# Designing a minibinder for UPF0225 protein THMIRHAS_13470

The target was UPF0225 protein THMIRHAS_13470, from Piscirickettsiaceae.

Target sequence: MNEINLCPCNSGKLYVDCCQPLHLNAQNALTAEQLMRSRYCAFVLHDADYLLRTWHPRTRPQTIEFEKNIVWTGLNINGRKQGRKKDQQGWVTFVAHYRVVDLEEPPQTGHLHETSFFSRDSAGHWYYEDGQIK

Starting binder: MSEDDEEAERLIKELDRLLDKILDNPDDEKTMEKLIEVLNKLRPYLNAATAARFMEKMRAVMKKLRGKNPKIYVIIFFIFMRVRPD

Folding the sequences together gives this model.
């Protein structure tokens, strides 16, 4: 089983057939879920440029710094509200699994549970706008 | 200072107080619920300046959180992913 080439978003697809085309700007996300999956993979891969350009301008940070002690280890999509191809907004509820590493402590695992809100601009591009930790 | 900056500063002050509390008593579920509530309220008011100021000020606290409450540690970094000052 070729685990190294599977998309980190846990879709079951290869990265090249899942999130990579979005990261390479060869395709735009068609749904809020697709954008959410691609942004999760950008967190895994430390792709700050992708995260910033898919962040709604109203809420976009100026820069992104990744914490080396946090390793993202899995994603489950638990719910959706709107966010389909013809919708103008959407919510995606997910669980992201992590491992917190420390030189002097055993690794600690856990999960982040969030509902993220997404919206489209006038050109139809999906953006991450905000979220609520559960 | 803008109104958003003033609200962010107020919420950050409450966050600081709650972080001291959870470090003293890491299993306090009531404090955990309040921390998550404050962090959720803070998100729409954050900008680069307020986030950078918070992360610089909280450097020692964040190191302690990593060992004592990794869940809050991860949530803070997830929300505050800003370039550190200087």
């Amino acid at each position: 089983m070729n685990e190294i080439n599977l998309c980190p978003c846990n879709s079951g697809k290869l990265y090249v057939d899942c999130c990579q085309p979005l990261h390479l700007n060869a395709q735009n996300a068609l749904t809020a879920e697709q954008l959410m999956r691609s942004r999760y993979c950008a967190f895994v891969l430390h792709d700050a440029d992708y995260l910033l350009r898919t962040w709604h301008p109203r809420t976009r940070p100026q820069t992104i710094e990744f914490e080396k002690n946090i390793v993202w280890t899995g994603l489950n999509i638990n719910g959706r509200k709107q966010g389909r191809k013809k919708d103008q907004q959407g919510w995606v509820t997910f669980v992201a699994h992590y491992r917190v590493v420390d030189l002097e402590e055993p690794p600690q695992t856990g999960h982040l549970h969030e509902t993220s809100f997404f919206s489209r601009d006038s050109a139809g591009h999906w953006y991450y706008e905000d979220g609520q930790i559960k | 200072m803008s109104e958003d900056d003033e609200e962010a500063e107020r919420l950050i002050k409450e966050l600081d107080r709650l972080l001291d509390k959870i470090l003293d008593n890491p299993d306090d579920e009531k404090t955990m619920e309040k921390l998550i509530e404050v962090l959720n309220k803070l998100r729409p008011y954050l900008n680069a300046a307020t986030a950078a100021r918070f992360m610089e000020k909280m450097r020692a606290v964040m190191k302690k959180l990593r060992g004592k409450n990794p869940k809050i540690y991860v949530i803070i970094f997830f929300i505050f992913m800003r370039v550190r000052p200087d």

All structures and binding effects here were computed, and only experiments could confirm them.

## 1. Asn40Leu and Ile79Met

Binder Asn40, in helix 2, lay against target Gln132 and Ile133 and hydrogen-bonded to the Ile133 backbone. Ile79, in helix 4, only grazed Ile133. Once both mutations were introduced, the predicted binding became much weaker.

Met79 remained peripheral, but Leu40 made no lasting contact, and binder Ile36 and Arg43 lost interactions too. Leucine cannot replace an amide's hydrogen bond, which may have loosened helix 2. The starting design remained the current lead.

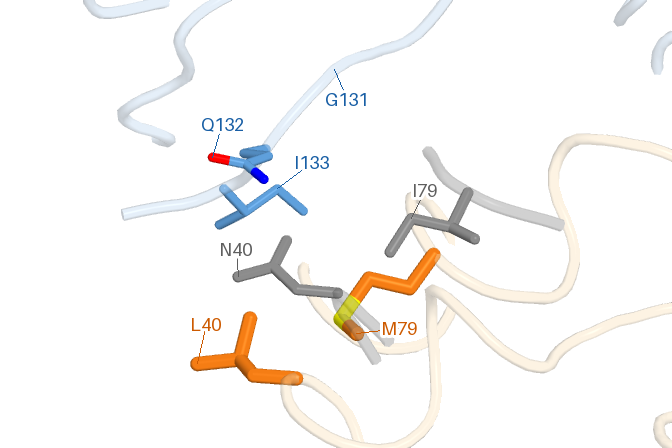
Asn40Leu and Ile79Met near target Gly131, Gln132 and Ile133, with old side chains gray, new ones orange and target residues blue. Only one of the repeated predictions is pictured each time, with dashes for its possible hydrogen bonds; only those that persist from model to model count as bonds in the text.

## 2. Arg43Lys, Lys71Tyr, Tyr73Ile and Ile75Tyr

Binder Arg43, in helix 2, formed salt bridges with target Glu114 and Asp130 and hydrogen bonds with Tyr128 and the Gly131 backbone. In helix 4, Lys71 brushed target Tyr98 and His111, Tyr73 contacted Glu67, Ile70 and Val100, and Ile75 met Ile133. The model indicated severely impaired binding, and the variant was dropped.

No reliable binding arrangement emerged, so the loss could not be traced to particular contacts.

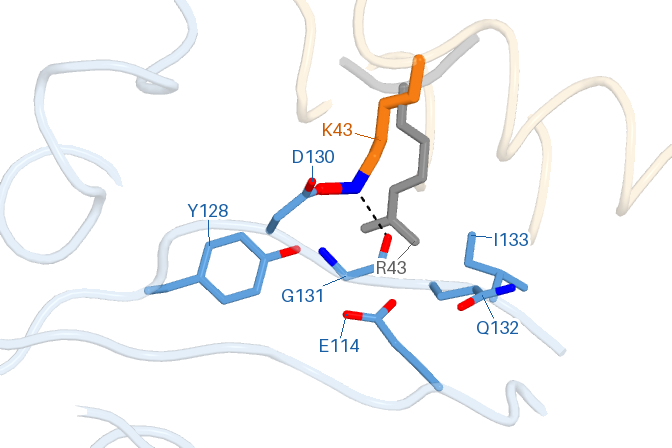
Arg43Lys near target Glu114, Tyr128, Asp130 and Gly131.

## 3. Arg43Lys and Arg66Tyr

Besides Arg43 and its polar network, this variant changed binder Arg66 in helix 3, which touched target Asn69 and Val100 and paired with Asp102. With these mutations, binding was expected to weaken sharply.

Lys43 kept only the hydrogen bond to target Gly131. Tyr66 bonded to the backbone of target Val101 and Asp102 but could not form a salt bridge. Losing charge pairs at both sites probably cost more than these bonds returned. The current lead stood.

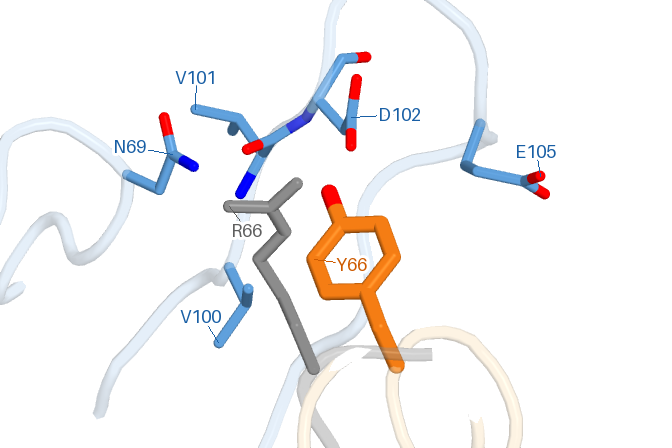
Arg66Tyr near target Asn69, Val100, Val101 and Asp102.

## 4. Ile36Leu and Tyr73Ile

Binder Ile36, in helix 2, rested on target Ile133. Tyr73 hydrogen-bonded to target Glu67 while covering Ile70 and Val100. After these substitutions, the design was predicted to be a far weaker binder and was set aside.

Again the complex could not be modelled with confidence. Both such variants contained Tyr73Ile, suggesting a need for tyrosine's broad ring and hydroxyl, although that mutation was never tested alone.

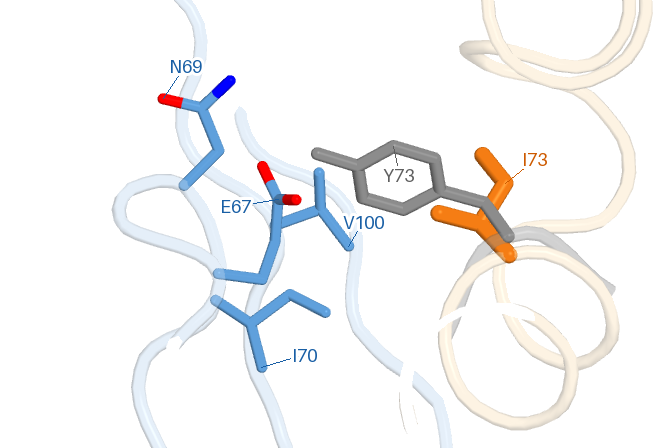
Tyr73Ile near target Glu67, Asn69, Ile70 and Val100.

## 5. Ile75Val and Phe77Tyr

In binder helix 4, Ile75 touched target Ile133, and Phe77 lay across target Glu67 and Ile70. The model reported improved binding, and this variant became the current lead.

Val75 still reached Ile133. Tyr77 kept the ring's packing and added hydrogen bonds to the backbone of target Glu65 and Glu67. Its hydroxyl, suited to exposed backbone beside a hydrophobic patch, was the likeliest source of the gain. Meanwhile, binder Arg43 kept only its salt bridge to target Asp130, and Arg82 now engaged target Glu114 and Tyr128.

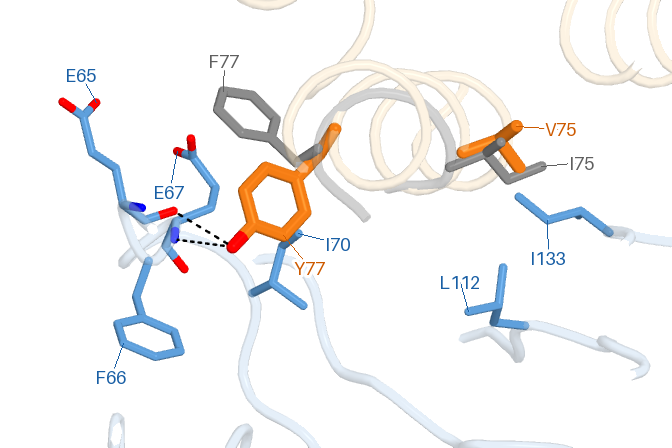
Phe77Tyr and Ile75Val near target Glu65, Glu67, Ile70 and Ile133.

## 6. Arg43Lys, Arg66Trp, Arg82Glu and Arg84Ser

Binder Arg43, Arg66 and Arg82 (helix 4) paired with target Asp130, Asp102 and Glu114, respectively. Arg84, in the tail, touched target Thr59. If all four were replaced, binding was predicted to fall steeply.

Lys43 preserved its salt bridge and Ser84 bonded to the backbone of target Thr63, but Trp66 gave up a charge pair. Glu82 placed a negative charge beside target Glu114 and Asp130, so repulsion plausibly contributed. None of these mutations was kept.

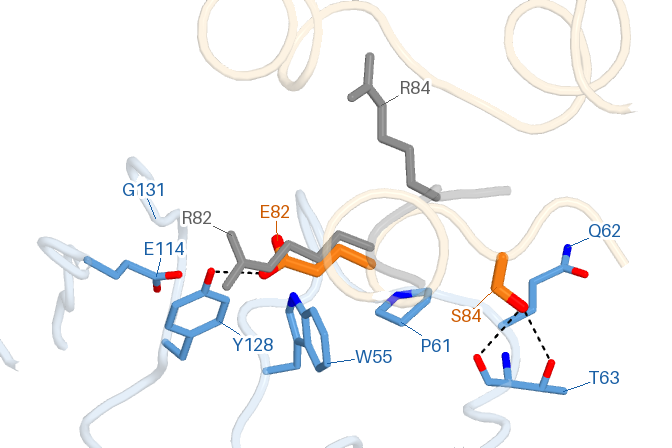
Arg82Glu and Arg84Ser near target Trp55, Thr63, Glu114 and Tyr128.

## 7. Arg43Met, Pro70Lys, Val74Pro and Met81Ser

Binder Arg43 paired with target Asp130. Along helix 4, Pro70 met target Val100 and Gln108, Val74 met Ile70 and Tyr98, and Met81 met Phe43 and Ile64. Once mutated, the binder was computed to be much weaker, leaving the current lead unchanged.

No dependable complex was obtained. Proline inside a helix breaks backbone hydrogen bonding, so Val74Pro was one suspect among several.

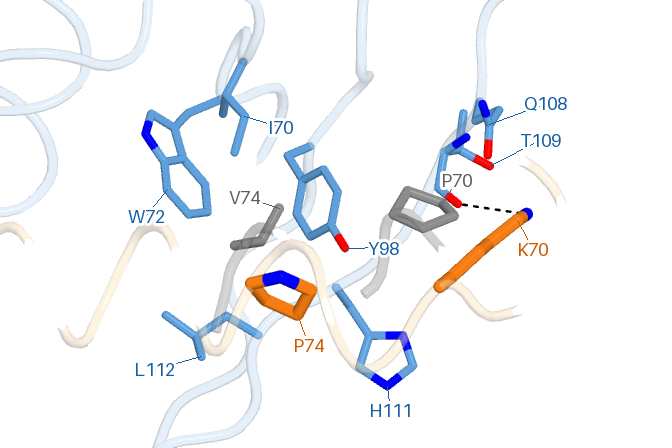
Val74Pro and Pro70Lys near target Ile70, Tyr98 and Gln108.

## 8. Gly67Lys and Asp86Asn

Binder Gly67, in helix 3, made a backbone hydrogen bond to target Gln108, while the terminal Asp86 had no steady partner. The model gave essentially unaltered binding, and the variant was not adopted.

Lys67 kept that bond and reached the target's acidic loop of Asp102, Glu104 and Glu105, pairing with Glu104. Asn86 stayed free. An exposed salt bridge may gain little because it competes with water.

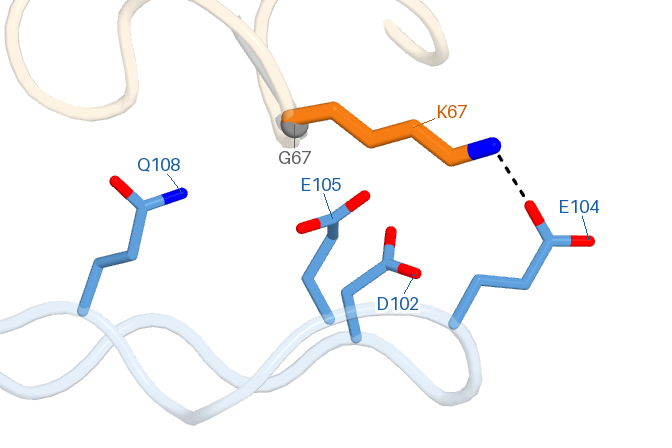
Gly67Lys near target Asp102, Glu104, Glu105 and Gln108.

## 9. Ile36Met, Pro70Met, Val74Thr and Tyr77Gln

Binder Ile36 touched target Ile133 and Lys134. Pro70, Val74 and Tyr77 covered the target surface around Val100, Tyr98 and Ile70, with Tyr77 also bonding to backbone. With these changes, binding was expected to weaken greatly.

The binder shifted position. Thr74 hydrogen-bonded to target Tyr98, but Met70 left Val100, and Met36 and Gln77 scarcely reached the target. Reduced hydrophobic packing was a likely cause, and the variant was discarded.

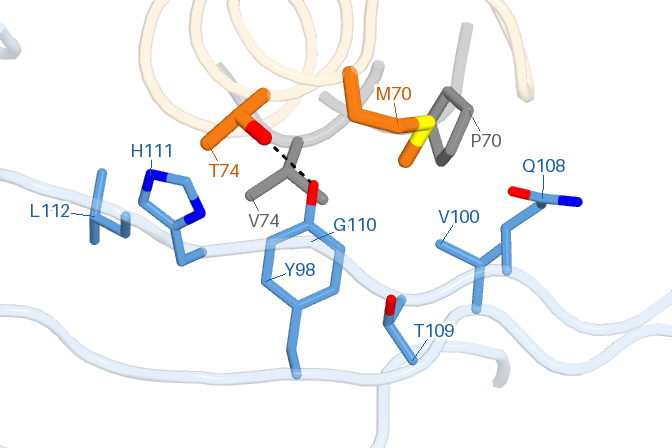
Val74Thr and Pro70Met near target Tyr98, Gln108 and Leu112.

## 10. Lys71Tyr, Ile79Val, Arg82Met and Arg84Val

Binder Lys71 skimmed the target, and Ile79 touched target Ile133. Arg82 engaged target Trp55, Glu114 and Tyr128, while Arg84 met Thr59. With all four mutations introduced, the predicted binding was neither tighter nor weaker, so the current lead stayed.

Tyr71 and Val79 made only glancing contacts, Met82 lay on target Pro61, and Val84 disengaged. Binder Arg43 switched from target Asp130 to Glu114 and Tyr128, perhaps compensating for the missing Arg82.

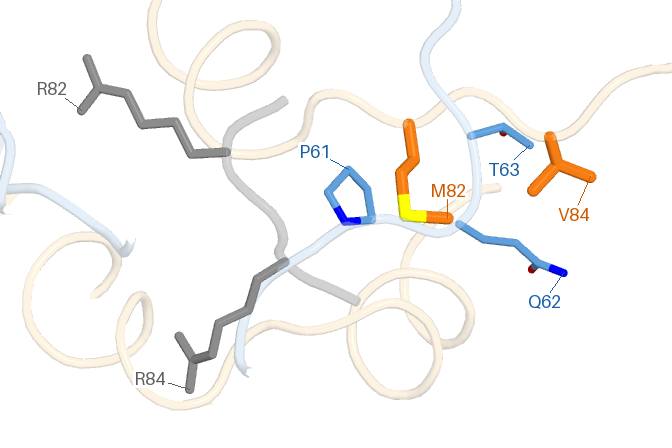
Arg82Met and Arg84Val near target Pro61, Gln62 and Thr63, with the old binder laid onto the new pose.

## 11. Arg43Asn, Tyr77Arg, Arg82Val and Pro85Tyr

Binder Arg43 and Arg82 paired with target Asp130 and Glu114. Tyr77 bonded to the backbone of target Glu65 and Glu67, and Pro85, in the tail, touched target Pro61. The model indicated heavily impaired binding, and the variant was rejected.

Asn43 and Tyr85 had no lasting partners. Arg77 traded the backbone bonds for a salt bridge to target Glu67, while Val82 offered only packing. This time neither arginine remained to serve Glu114 and Asp130, which may explain part of the loss.

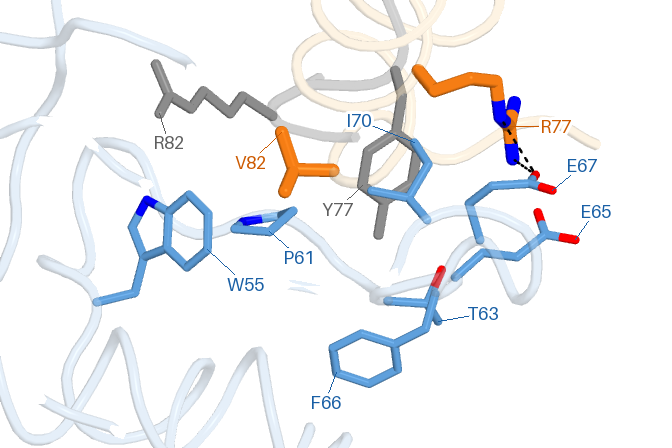
Arg82Val and Tyr77Arg near target Trp55, Pro61, Glu67 and Ile70.

## 12. Lys71Ile, Tyr73Gly, Tyr77Leu and Arg82Met

In binder helix 4, Lys71 was peripheral, both tyrosines contacted target Glu67 and Ile70, and Arg82 paired with target Glu114. If these mutations were made, binding was predicted to deteriorate drastically.

The binder could not be placed reliably. Changes at 71 and 82 had been tolerated in variant 10, which pointed toward the missing tyrosines. Glycine also tends to destabilize helices. The current lead was retained.

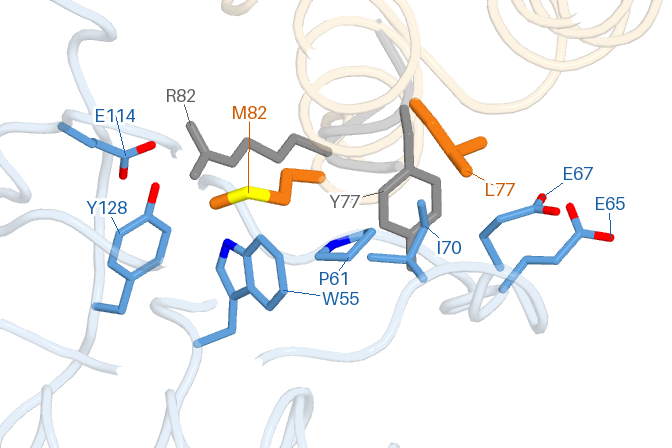
Arg82Met and Tyr77Leu near target Trp55, Glu67, Ile70 and Glu114.

## 13. Ser2Thr and Met81Asn

Binder Ser2, near the N-terminus, had no regular target contact, whereas Met81 lay against target Phe43 and Ile64. After both changes, the design was modelled as a weaker binder and was not kept.

Thr2 stayed uninvolved. Asn81 gained a hydrogen bond to the backbone of target Glu65 but lost the hydrophobic contacts, apparently a poor exchange at this nonpolar patch.

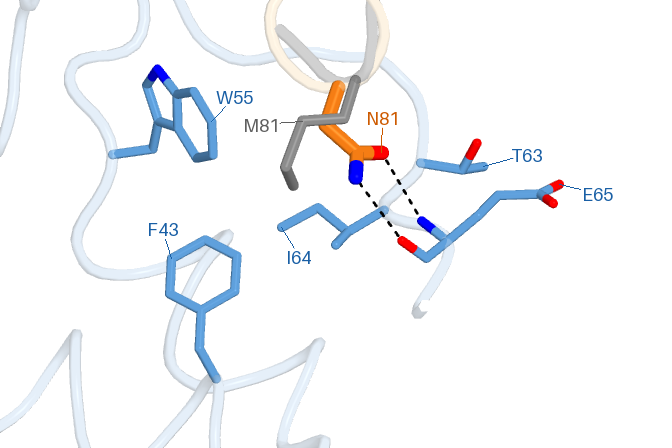
Met81Asn near target Phe43, Ile64 and Glu65.

## 14. Gly67Lys and Phe78Met

Binder Gly67 bonded through its backbone to target Gln108, and Phe78, in helix 4, sat against target Phe43, Trp72 and Leu112. The model reported stronger binding, making this variant the current lead.

Lys67 again paired with target Glu104, and Met78 kept phenylalanine's partners. Since Gly67Lys had brought no gain alongside Asp86Asn, Phe78Met was the likelier contributor. Flexible methionine may have fitted the patch better, though the contacts alone did not show why.

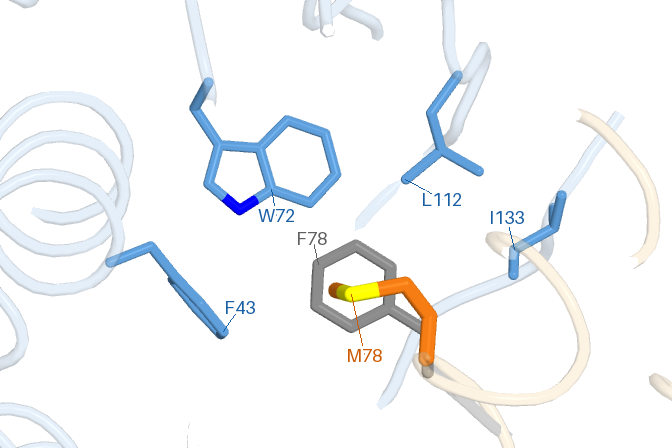
Phe78Met near target Phe43, Trp72, Leu112 and Ile133.

## 15. Asp16Glu, Leu39Gly, Phe80Ala and Asp86Asn

These binder residues lay in helix 1, helix 2, helix 4 and the tail, respectively, and none consistently touched the target. With the four mutations, binding was expected to improve, and the variant became the current lead.

The replacements made no steady contacts either. Elsewhere, binder Arg43 bonded to target Gly131, Arg66 bonded to Asn69, and Arg84 paired with Asp130, while other contacts lapsed, including Met78 with target Phe43. The effect was presumably indirect and could not be assigned to one mutation.

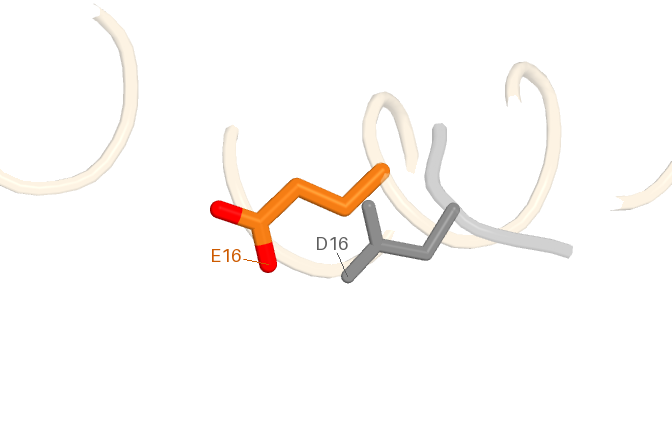
Asp16Glu, with no target residue close enough to be drawn.

## 16. Pro70Ile and Tyr77Ile

Binder Pro70 touched target Val100 and Gln108. Tyr77 covered target Glu67 and Ile70 and bonded to the Glu65 backbone. Once both became isoleucine, predicted binding was weaker, and the current lead stood.

The binder's new Ile70 reached additionally to target Tyr98 and Thr109, but Ile77 retained only target Ile70. The extra packing probably failed to offset losing the tyrosine, or the proline's rigidity.

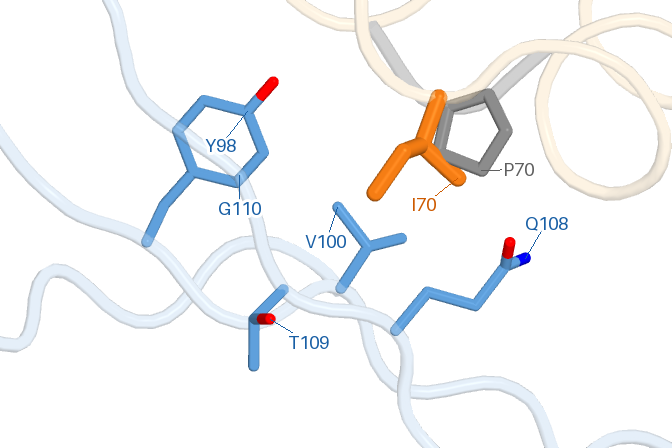
Pro70Ile near target Tyr98, Val100, Gln108 and Thr109.

## What the predictions favor

The best design was variant 15, which also carried the mutations of variants 5 and 14. It was predicted to bind far better than the starting design, with a confidently modelled interface.

Final binder: MSEDDEEAERLIKELERLLDKILDNPDDEKTMEKLIEVGNKLRPYLNAATAARFMEKMRAVMKKLRKKNPKIYVVIYMIAMRVRPN

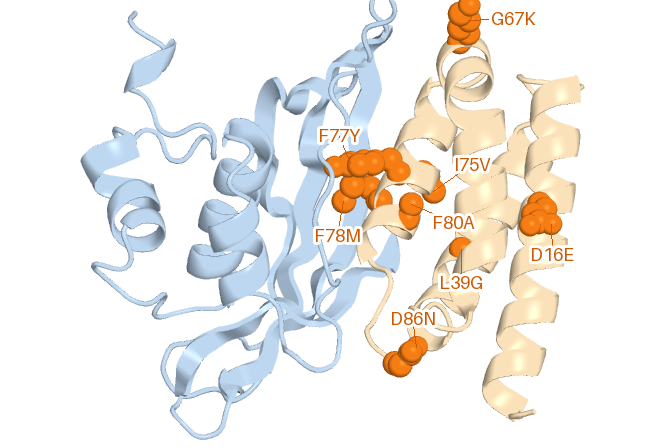
The final complex, with the target pale blue, the binder pale orange and side chains that differ from the start as orange spheres.

Because mutations came in groups, preferences at single positions remained inferences. The predictions favored a largely hydrophobic face on binder helix 4. Tyr73 and Tyr77 combined packing on target Ile70 with hydrogen bonds to Glu67 and the Glu65 backbone. Compact Pro70 and Val74 suited target Val100 and Tyr98, Met78 suited Trp72 and Leu112, and Met81 suited Phe43. Target Ile133 was best served by aliphatic residues at binder positions 36 and 75, with Asn40 bonding to its backbone.

Around this core, the predictions favored positive charge: binder Arg43 toward target Asp130, Arg66 toward Asp102, and Arg82 toward Glu114. Arg82 appeared replaceable when Arg43 remained, and Lys67 offered no clear benefit of its own. Changes to avoid included removing either tyrosine, replacing Asn40, Arg43 or Arg66, putting a small polar residue at 81 or proline at 74, and placing negative charge near target Glu114 and Asp130.